# A nanobody against a hemerythrin-like protein, edit by edit

The target is a hemerythrin-like metal-binding protein from Desulfocurvibacter africanus, possibly a single domain of it: MGKITWCSDFCVGVAEIDAQHERLVSMVNELFRAYMLGREKDVLSDIITGLSDYTAYHFSTEERLMDEHAYPATAEHRLEHREFIDRSIDFLLAYTSSNQEQNLAPVVLDYLEDWLLKHIRGTDVELGEFLRDKGVQ

The starting binder is a 115-residue nanobody: QVQLVESGGGLVQAGGSLRLSCAASGFTFNQRFMAWYRQAPGKEREWVAAIALAFDKTKYADSVKGRFTISRDNAKNTVYLQMNSLKPEDTAVYYCYVLHRGEYWGQGTQVTVSA

In silico complex, binder last:
């Protein structure tokens, strides 16, 4: 049971990107399962750290592909990545400031679901179409 | 085995500068969130500056924006805090922080800014 049910509708048709998107969704669902079981305080730091690391890796992959193929909307796509990063730093600062008494899991989960689905289903689909036209598989 | 060791604190006149260092070990340095906090006598610990090393992205508290700069040296596994235009209000113990499977704090370094 997860917050986001992975399906083929999330695929943009570029294997490396699709695999990374599936991994990101799986990490969001891990946090959701912990929250539903009341265990989010036990795992929040590990999951946030892992999400931060993997998100950086994933954005780097997309930005490399955009640069290698001269994607026309590179600047707009990078801005979405930078907005996510800025918000992620805000969550990390809130975590350290809360004395761990506030439950940040629902706020983080809502943001991740909203942002990730909009980014994957919109902005990354446009990138995927472009890359497939360039022969990227 | 996470270890954070701050250095570089001291006594300085208002308007002066100091550079703090935080040497880190026991984790993969270049992929972590690190920050500087400070605590003045009788006050709660407050955030000063942060760096998301994986994203190469920095943020600053309003009270230090434009005066303080957080940076890193990956080869030395070290985060720095360059503090310029120091004010007596900056007097505090400064702590290095990392989030790595839990929260870890250094022992602190004293910064004293005299009028």
């Amino acid at each position: 049971m997860g917050k986001i049910t992975w399906c083929s509708d999330f695929c943009v048709g570029v294997a490396e990107i699709d695999a990374q998107h599936e991994r990101l969704v799986s990490m969001v669902n891990e946090l959701f399962r912990a929250y539903m079981l009341g265990r989010e305080k036990d795992v929040l730091s590990d999951i946030i750290t892992g999400l931060s690391d993997y998100t950086a890796y994933h954005f780097s992959t997309e930005e490399r592909l955009m640069d290698e193929h001269a994607y026309p909307a590179t600047a707009e796509h990078r801005l979405e990545h930078r907005e996510f990063i800025d918000r992620s730093i805000d969550f990390l600062l809130a975590y350290t400031s809360s004395n761990q008494e506030q439950n940040l899991a629902p706020v983080v989960l809502d943001y991740l679901e909203d942002w990730l689905l909009k980014h994957i289903r919109g902005t990354d689909v446009e990138l995927g179409e472009f890359l497939r036209d360039k022969g990227v598989q | 085995q996470v270890q954070l060791v701050e250095s570089g604190g001291g006594l300085v006149q208002a308007g002066g500068s100091l550079r703090l260092s935080c040497a880190a070990s026991g984790f993969t340095f270049n992929q972590r969130f690190m920050a500087w906090y400070r605590q003045a006598p009788g006050k709660e610990r407050e955030w000063v500056a942060a760096i998301a090393l994986a994203f190469d992205k920095t943020k600053y508290a309003d009270s230090v924006k434009g005066r303080f700069t957080i940076s890193r040296d990956n080869a030395k596994n070290t985060v720095y805090l360059q503090m310029n235009s120091l004010k007596p209000e900056d007097t505090a113990v400064y702590y290095c922080y990392v989030l790595h499977r839990g929260e870890y704090w250094g022992q602190g370094t004293q910064v004293t800014v005299s009028a």

The site is mostly helical. One stretch of the target runs from S45 to E63 and includes the acids D46 and D53. Another runs from R82 to T96, with hydrophobic I85, I89, L92 and L93 beside the acids D86 and D90.

At the start, the binder's CDR1 pairs R32 with target D53 and lays F33 on the hydrophobic patch. CDR2 gathers around target I85 and I89, while CDR3 reaches target S45, D46, Y95 and T96. Numbering is sequential along each chain, with no antibody scheme applied.

Nothing here has been assayed: every structure and every effect on binding is a prediction. Edited positions are always the binder's, and the parent is the best design at that point.

## 1. Positions 57, 59 and 99

When K to S at position 57, K to W at position 59 and L to Y at position 99 are modeled together, the complex is strongly destabilized. In the parent, both CDR2 lysines lie against target I89, K59 forms a salt bridge with target D90, and L99 in CDR3 rests on target S45. The variant has no reliable pose, so we cannot read new contacts or apportion blame.

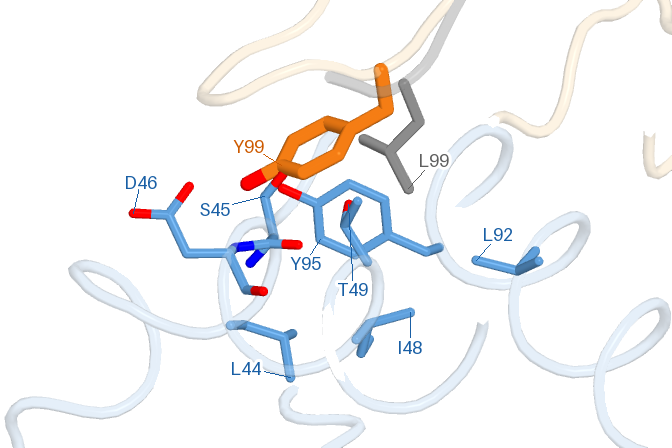
L to Y at position 99, overlaid on the parent's pose near target S45, T49 and L92, with the old side chain gray, the new one orange and target residues blue. Dashes in these pictures mark polar contacts in a single prediction; only those that persist from model to model count as bonds in the text.

## 2. Positions 52, 55 and 101

Here we have A to P at position 52, F to Y at position 55 and R to D at position 101, which together appear in the model to impair binding. The parent's A52 touches target I89, its F55 covers target S52, T55, A56 and I85, and its R101 lies on target D46. Proline could strain CDR2, and aspartate could repel that target acid, but no dependable pose emerges to test either idea.

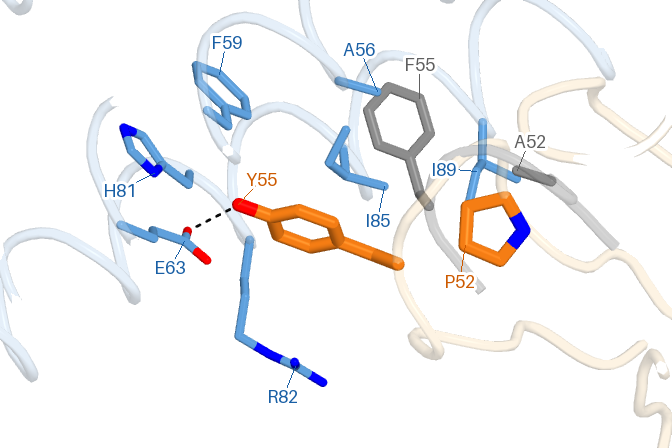
F to Y at position 55 and A to P at position 52, near target A56, I85 and I89.

## 3. Position 99

Applied to this binder, L to D at position 99 is predicted to be highly detrimental. The leucine lies against target S45, and with aspartate the binder is no longer placed with any certainty. A short carboxylate may be costly to shield from water here, though the contacts cannot establish that.

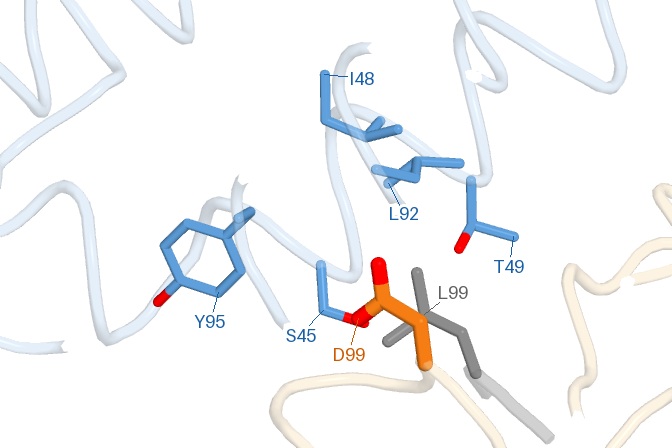
L to D at position 99, among target S45, T49, L92 and Y95.

## 4. Position 59

If we make K to Y at position 59, the parent is expected to remain much the better binder. Lysine offers its aliphatic stem to target I89 and its charged tip to target D90. Tyrosine could imitate the packing but not the salt bridge, which may be why no convincing pose forms.

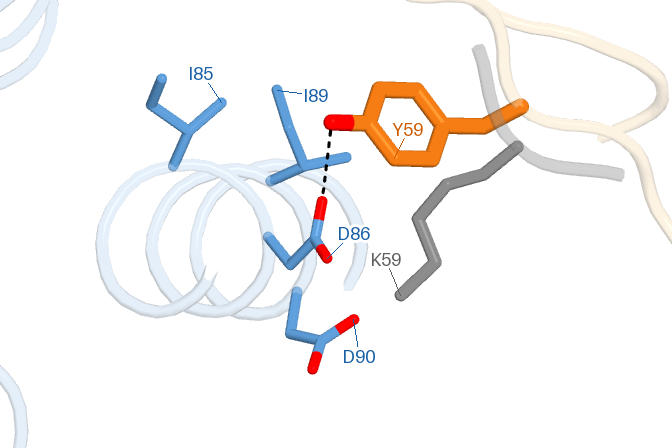
K to Y at position 59, beside target D86, I89 and D90.

## 5. Position 55

The model says F to L at position 55 weakens the interface. The ring spans target S52, T55, A56 and I85, while the leucine variant has no trustworthy pose. Keeping a hydrophobic side chain is evidently not enough in this parent, and the contacts say no more.

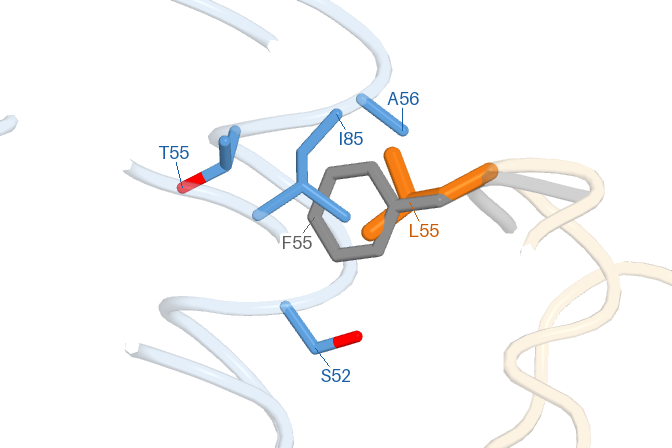
F to L at position 55, facing target S52, T55, A56 and I85.

## 6. Positions 32, 99 and 103

With R to K at position 32, L to N at position 99 and E to K at position 103, the predicted interaction is favored. Binder K32 keeps the salt bridge to target D53, and N99 trades leucine's contact with target S45 for a hydrogen bond to target T49. Where E103 lay on target Y95 and bonded to target Q100, K103 packs on target Y95 and T96 and bonds to the backbone of Y95 and S98.

A lysine should suit the exposed carbonyls at a helix end, but no single edit can claim the gain. Elsewhere, binder K57 and K59 reach target D86, and binder R101 slips off target D46. All three edits are carried forward.

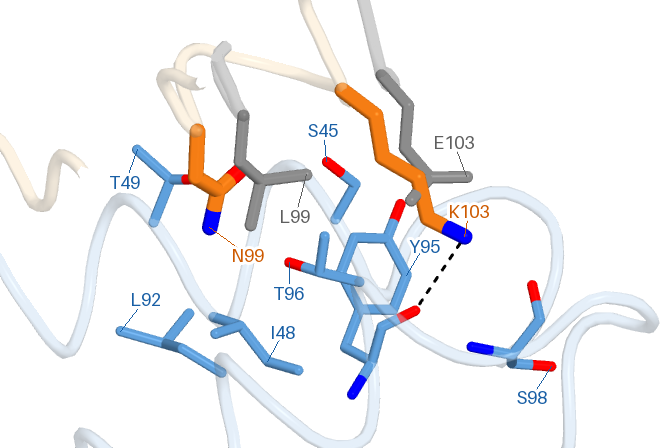
E to K at position 103 and L to N at position 99, with target S45, T49, Y95, T96 and S98.

## 7. Position 57

When K to F at position 57 is modeled, the complex is stabilized. The lysine touches target I85 and D86, and the ring keeps both while extending to R82 and I89. A broad nonpolar face probably covers these isoleucines better than a flexible charged chain. This becomes the parent.

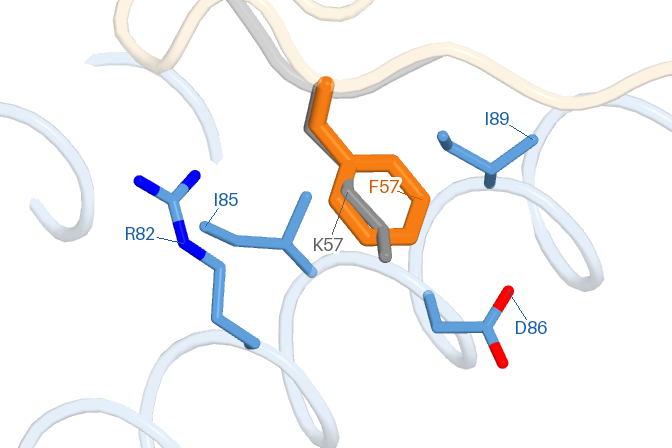
K to F at position 57, against target R82, I85, D86 and I89.

## 8. Position 57

Next comes F to Y at position 57, which appears to leave predicted binding essentially unaffected. The ring keeps the same neighbors and gains a hydrogen bond to target D86, while binder R101 loses a backbone bond to target T49. A new surface bond may do little more than replace one to water. F57 stays.

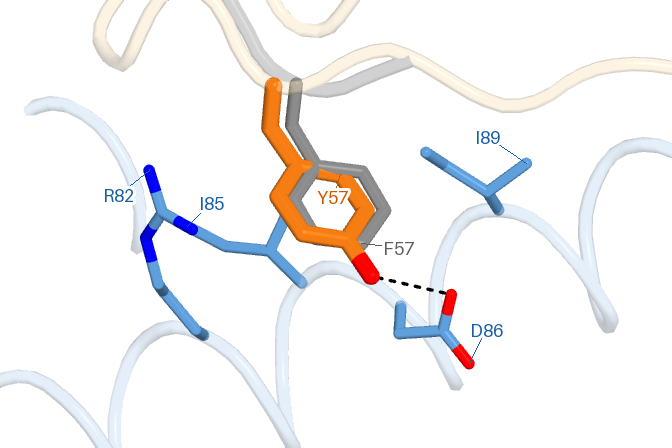
F to Y at position 57, with target R82, I85, D86 and I89.

## 9. Position 99

N to E at position 99 is predicted to be roughly neutral. Asparagine only grazes its neighbors in this parent, whereas glutamate bonds to target S45 and T49 and packs on L92 and Y95. Binder K103 loses its bond to the backbone of target S98.

Negative charge alone therefore does not explain the aspartate result. Glutamate's extra reach may matter, as may the different parent. N99 stays.

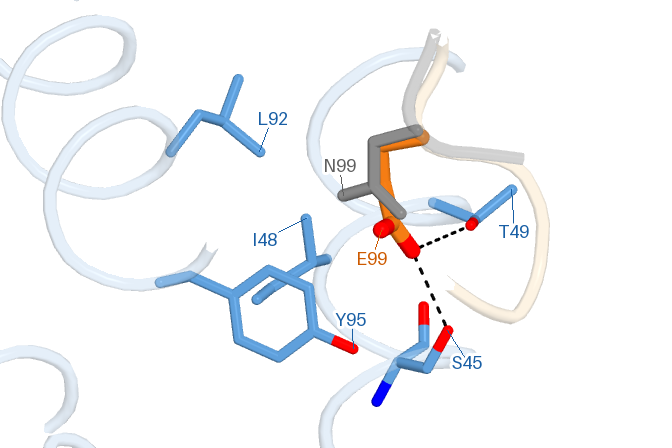
N to E at position 99, among target S45, T49, L92 and Y95.

## 10. Position 59

If we make K to N at position 59, the parent is expected to be the better binder by a wide margin. The lysine now bridges both D86 and D90 on the target, and without it the pose becomes uncertain. Aromatic and small polar replacements have fared alike, suggesting that this spot needs a long, positive side chain.

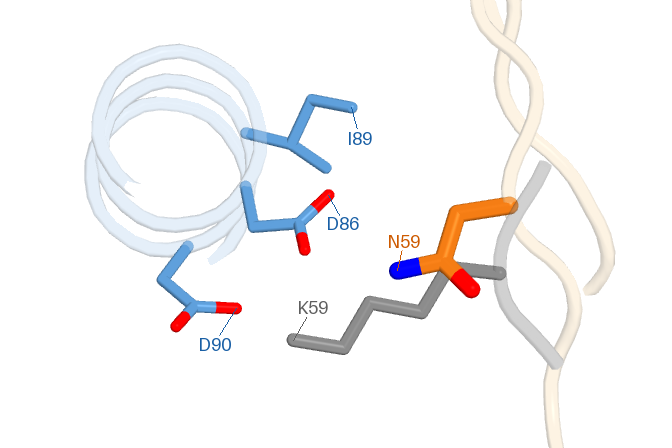
K to N at position 59, beside target D86, I89 and D90.

## 11. Position 57

According to the model, F to N at position 57 leaves the interface about as strong. Asparagine gives up target I89, still touches R82 and I85, and bonds to D86 and the R82 backbone. Binder A52 picks up target I89, while binder K59 loses its bridge to target D86 and K103 its bond to target S98. Polar bonds can apparently substitute for some ring packing. The parent keeps F57.

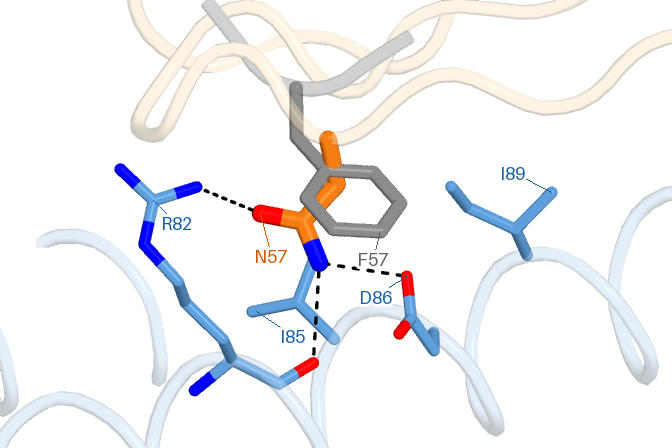
F to N at position 57, with target R82, I85, D86 and I89.

## 12. Position 103

With K to Y at position 103, the modeled interaction is disfavored. Lysine bonds to the backbone of target Y95, T96 and S98, while tyrosine merely packs on target S45 and T96. Binder R101 and G102 also lose their backbone bonds to target T49 and S45, so the bulky ring may be unseating CDR3. K103 stays.

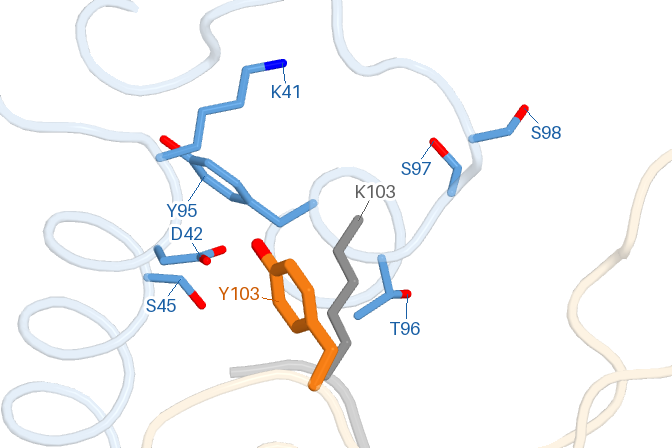
K to Y at position 103, near target S45, Y95, T96 and S98.

## 13. Position 53

When L to G at position 53 is modeled, the complex is stabilized. The leucine has no persistent contact, and glycine only brushes target A56. Its neighbors change more: binder A52 meets target I89 and binder A54 settles on target A56 and I85, while binder F55 leaves target A56 and R101 loses its backbone bond to target T49. Glycine plausibly lets CDR2 adopt a better-fitting turn, and it is carried forward.

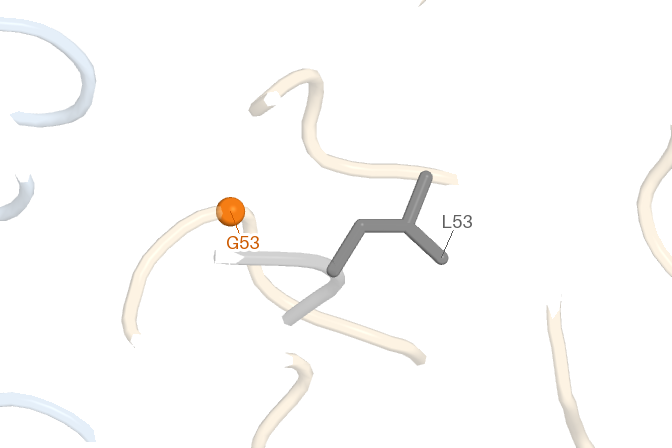
L to G at position 53, with no target residue near enough to draw.

## 14. Position 33

In the model, F to L at position 33 appears to leave binding much as it is. Leucine keeps target I89 and L92 but not L93. Binder K32 adds packing on target D53, and binder A52 loses target I89. The aromatic ring seems dispensable, though the parent retains it.

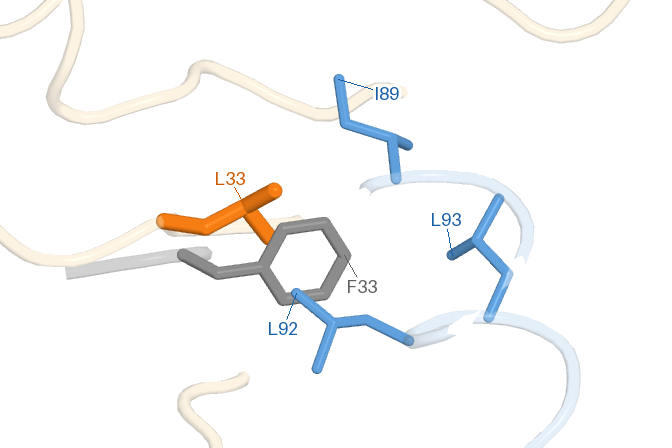
F to L at position 33, over target I89, L92 and L93.

## 15. Position 54

A to I at position 54 is predicted to be strongly detrimental. Alanine fits against target A56 and I85, yet the larger isoleucine holds no lasting contact. Binder F33 also loses target I89, and binder F55 loses target R82 and I85. The branched side chain probably cannot fit and pushes the loop away. A54 stays.

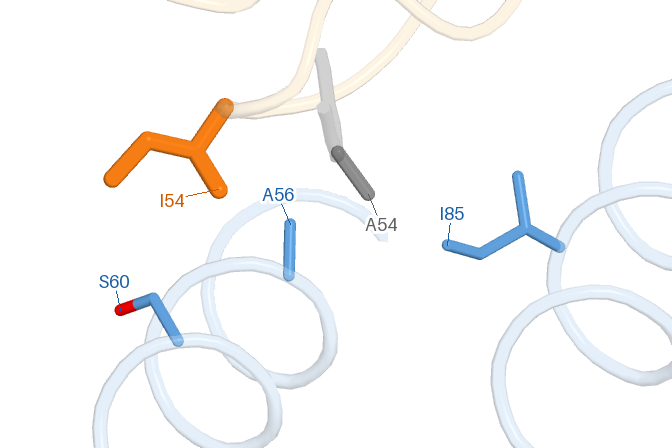
A to I at position 54, near target A56, S60 and I85.

## 16. Positions 33, 57 and 103

If we combine F to E at position 33, F to Y at position 57 and K to S at position 103, the parent is expected to be roughly matched. Binder E33 keeps target I89 and L92 but drops L93, and Y57 again bonds to target D86. Binder S103 only skims target Y95 and T96, without lysine's backbone bonds.

Binder Y97 and N99 gain target L92, and N99 adds a backbone bond to target T49, although N99 leaves target Y95 and binder A52 leaves target I89. Gains may be masking losses, and none of these edits is kept.

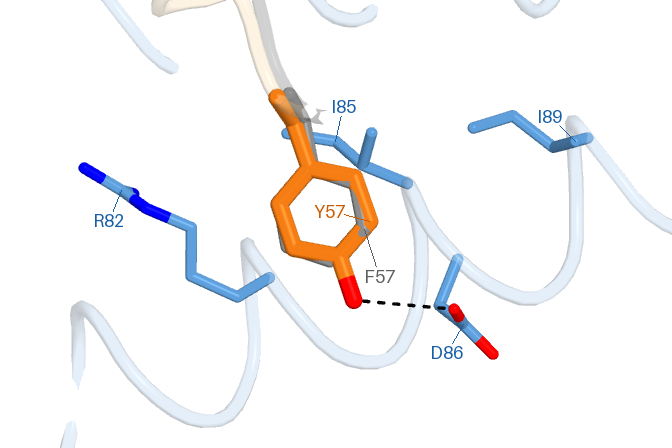
F to Y at position 57, with target R82, I85, D86 and I89.

## 17. Position 101

The model says R to G at position 101 leaves the interface about as strong. Either residue makes only glancing contact with target S45, D46 and T49, so the arginine side chain probably contributes little. Binder Q31 gains target A56, while binder N99 loses target Y95. R101 stays.

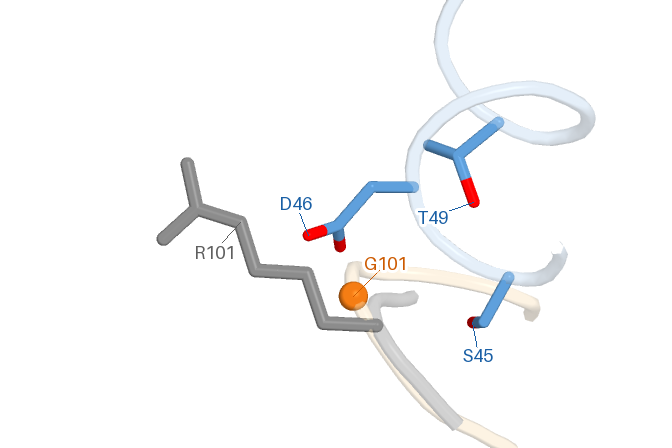
R to G at position 101, near target S45, D46 and T49.

## 18. Position 55

With F to A at position 55, the predicted interaction is favored. By now the ring lies on target F59, S60, E63, R82 and I85, and alanine keeps no stable contact at all. Binder Q31 gains target D53 and A56, and binder K32 gains target T49. In exchange, binder F33, A52 and A54 lose target L93, I89 and A56, respectively.

Removing the ring may let CDR1 seat more closely, though the contacts alone do not explain the gain. Leucine fared worse here in the starting design, where the ring sat differently, so smaller is not always better. The alanine is kept.

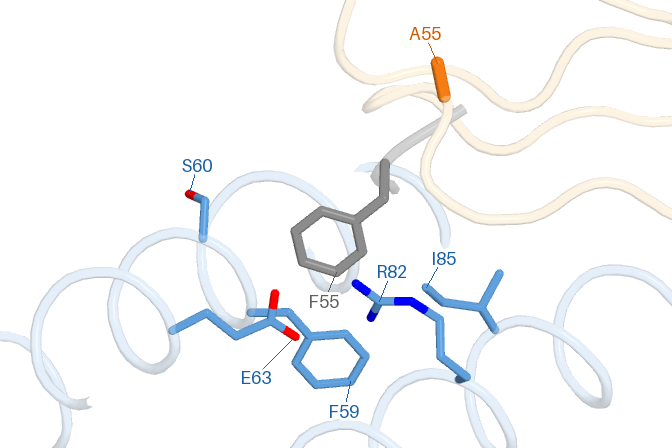
F to A at position 55, near target F59, S60, E63, R82 and I85.

## What this target wants

Design 18 is the best overall, with a confidently modeled interface and far better predicted binding than the start. It carries K32, G53, A55, F57, N99 and K103.

Its sequence is: QVQLVESGGGLVQAGGSLRLSCAASGFTFNQKFMAWYRQAPGKEREWVAAIAGAADFTKYADSVKGRFTISRDNAKNTVYLQMNSLKPEDTAVYYCYVNHRGKYWGQGTQVTVSA

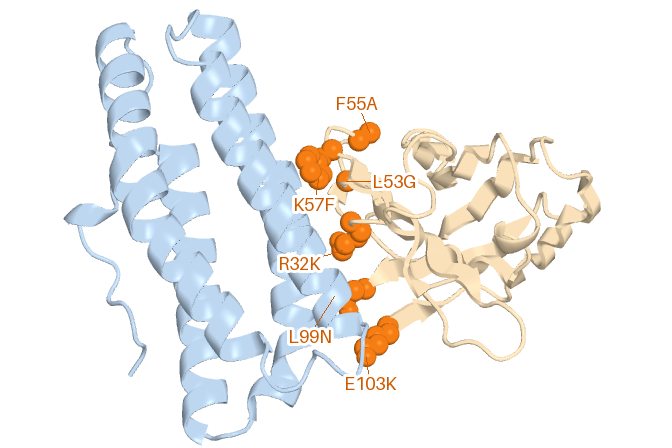
The final complex, with the target pale blue, the binder pale orange and side chains that differ from the start as orange spheres.

The predictions most clearly favor lysine at binder position 59, bridging target D86 and D90 while lying across I89. Next to it, they favor phenylalanine at position 57 over target I85 and I89, with tyrosine or asparagine doing about as well. Binder K32 and D56 add salt bridges to target D53 and R82, and binder F33, W47 and Y97 cover the patch from target I89 to T96. Of these five, only position 33 is varied alone, and it tolerates leucine.

In CDR3, the predictions favor asparagine or glutamate at position 99, able to bond to target S45 and T49. Lysine at position 103 suits the backbone around target Y95 and T96, though serine passes in combination, and position 101 needs no side chain. In the CDR2 turn they favor glycine at 53, alanine at 54 and, with that glycine present, alanine at 55.

The edits to avoid, on these predictions, are replacing K59 or introducing isoleucine at 54 or tyrosine at 103, along with aspartate at 99 or leucine at 55 in the starting background. Extra contacts do not guarantee a gain, and a smaller side chain can help, apparently by letting its neighbors fit.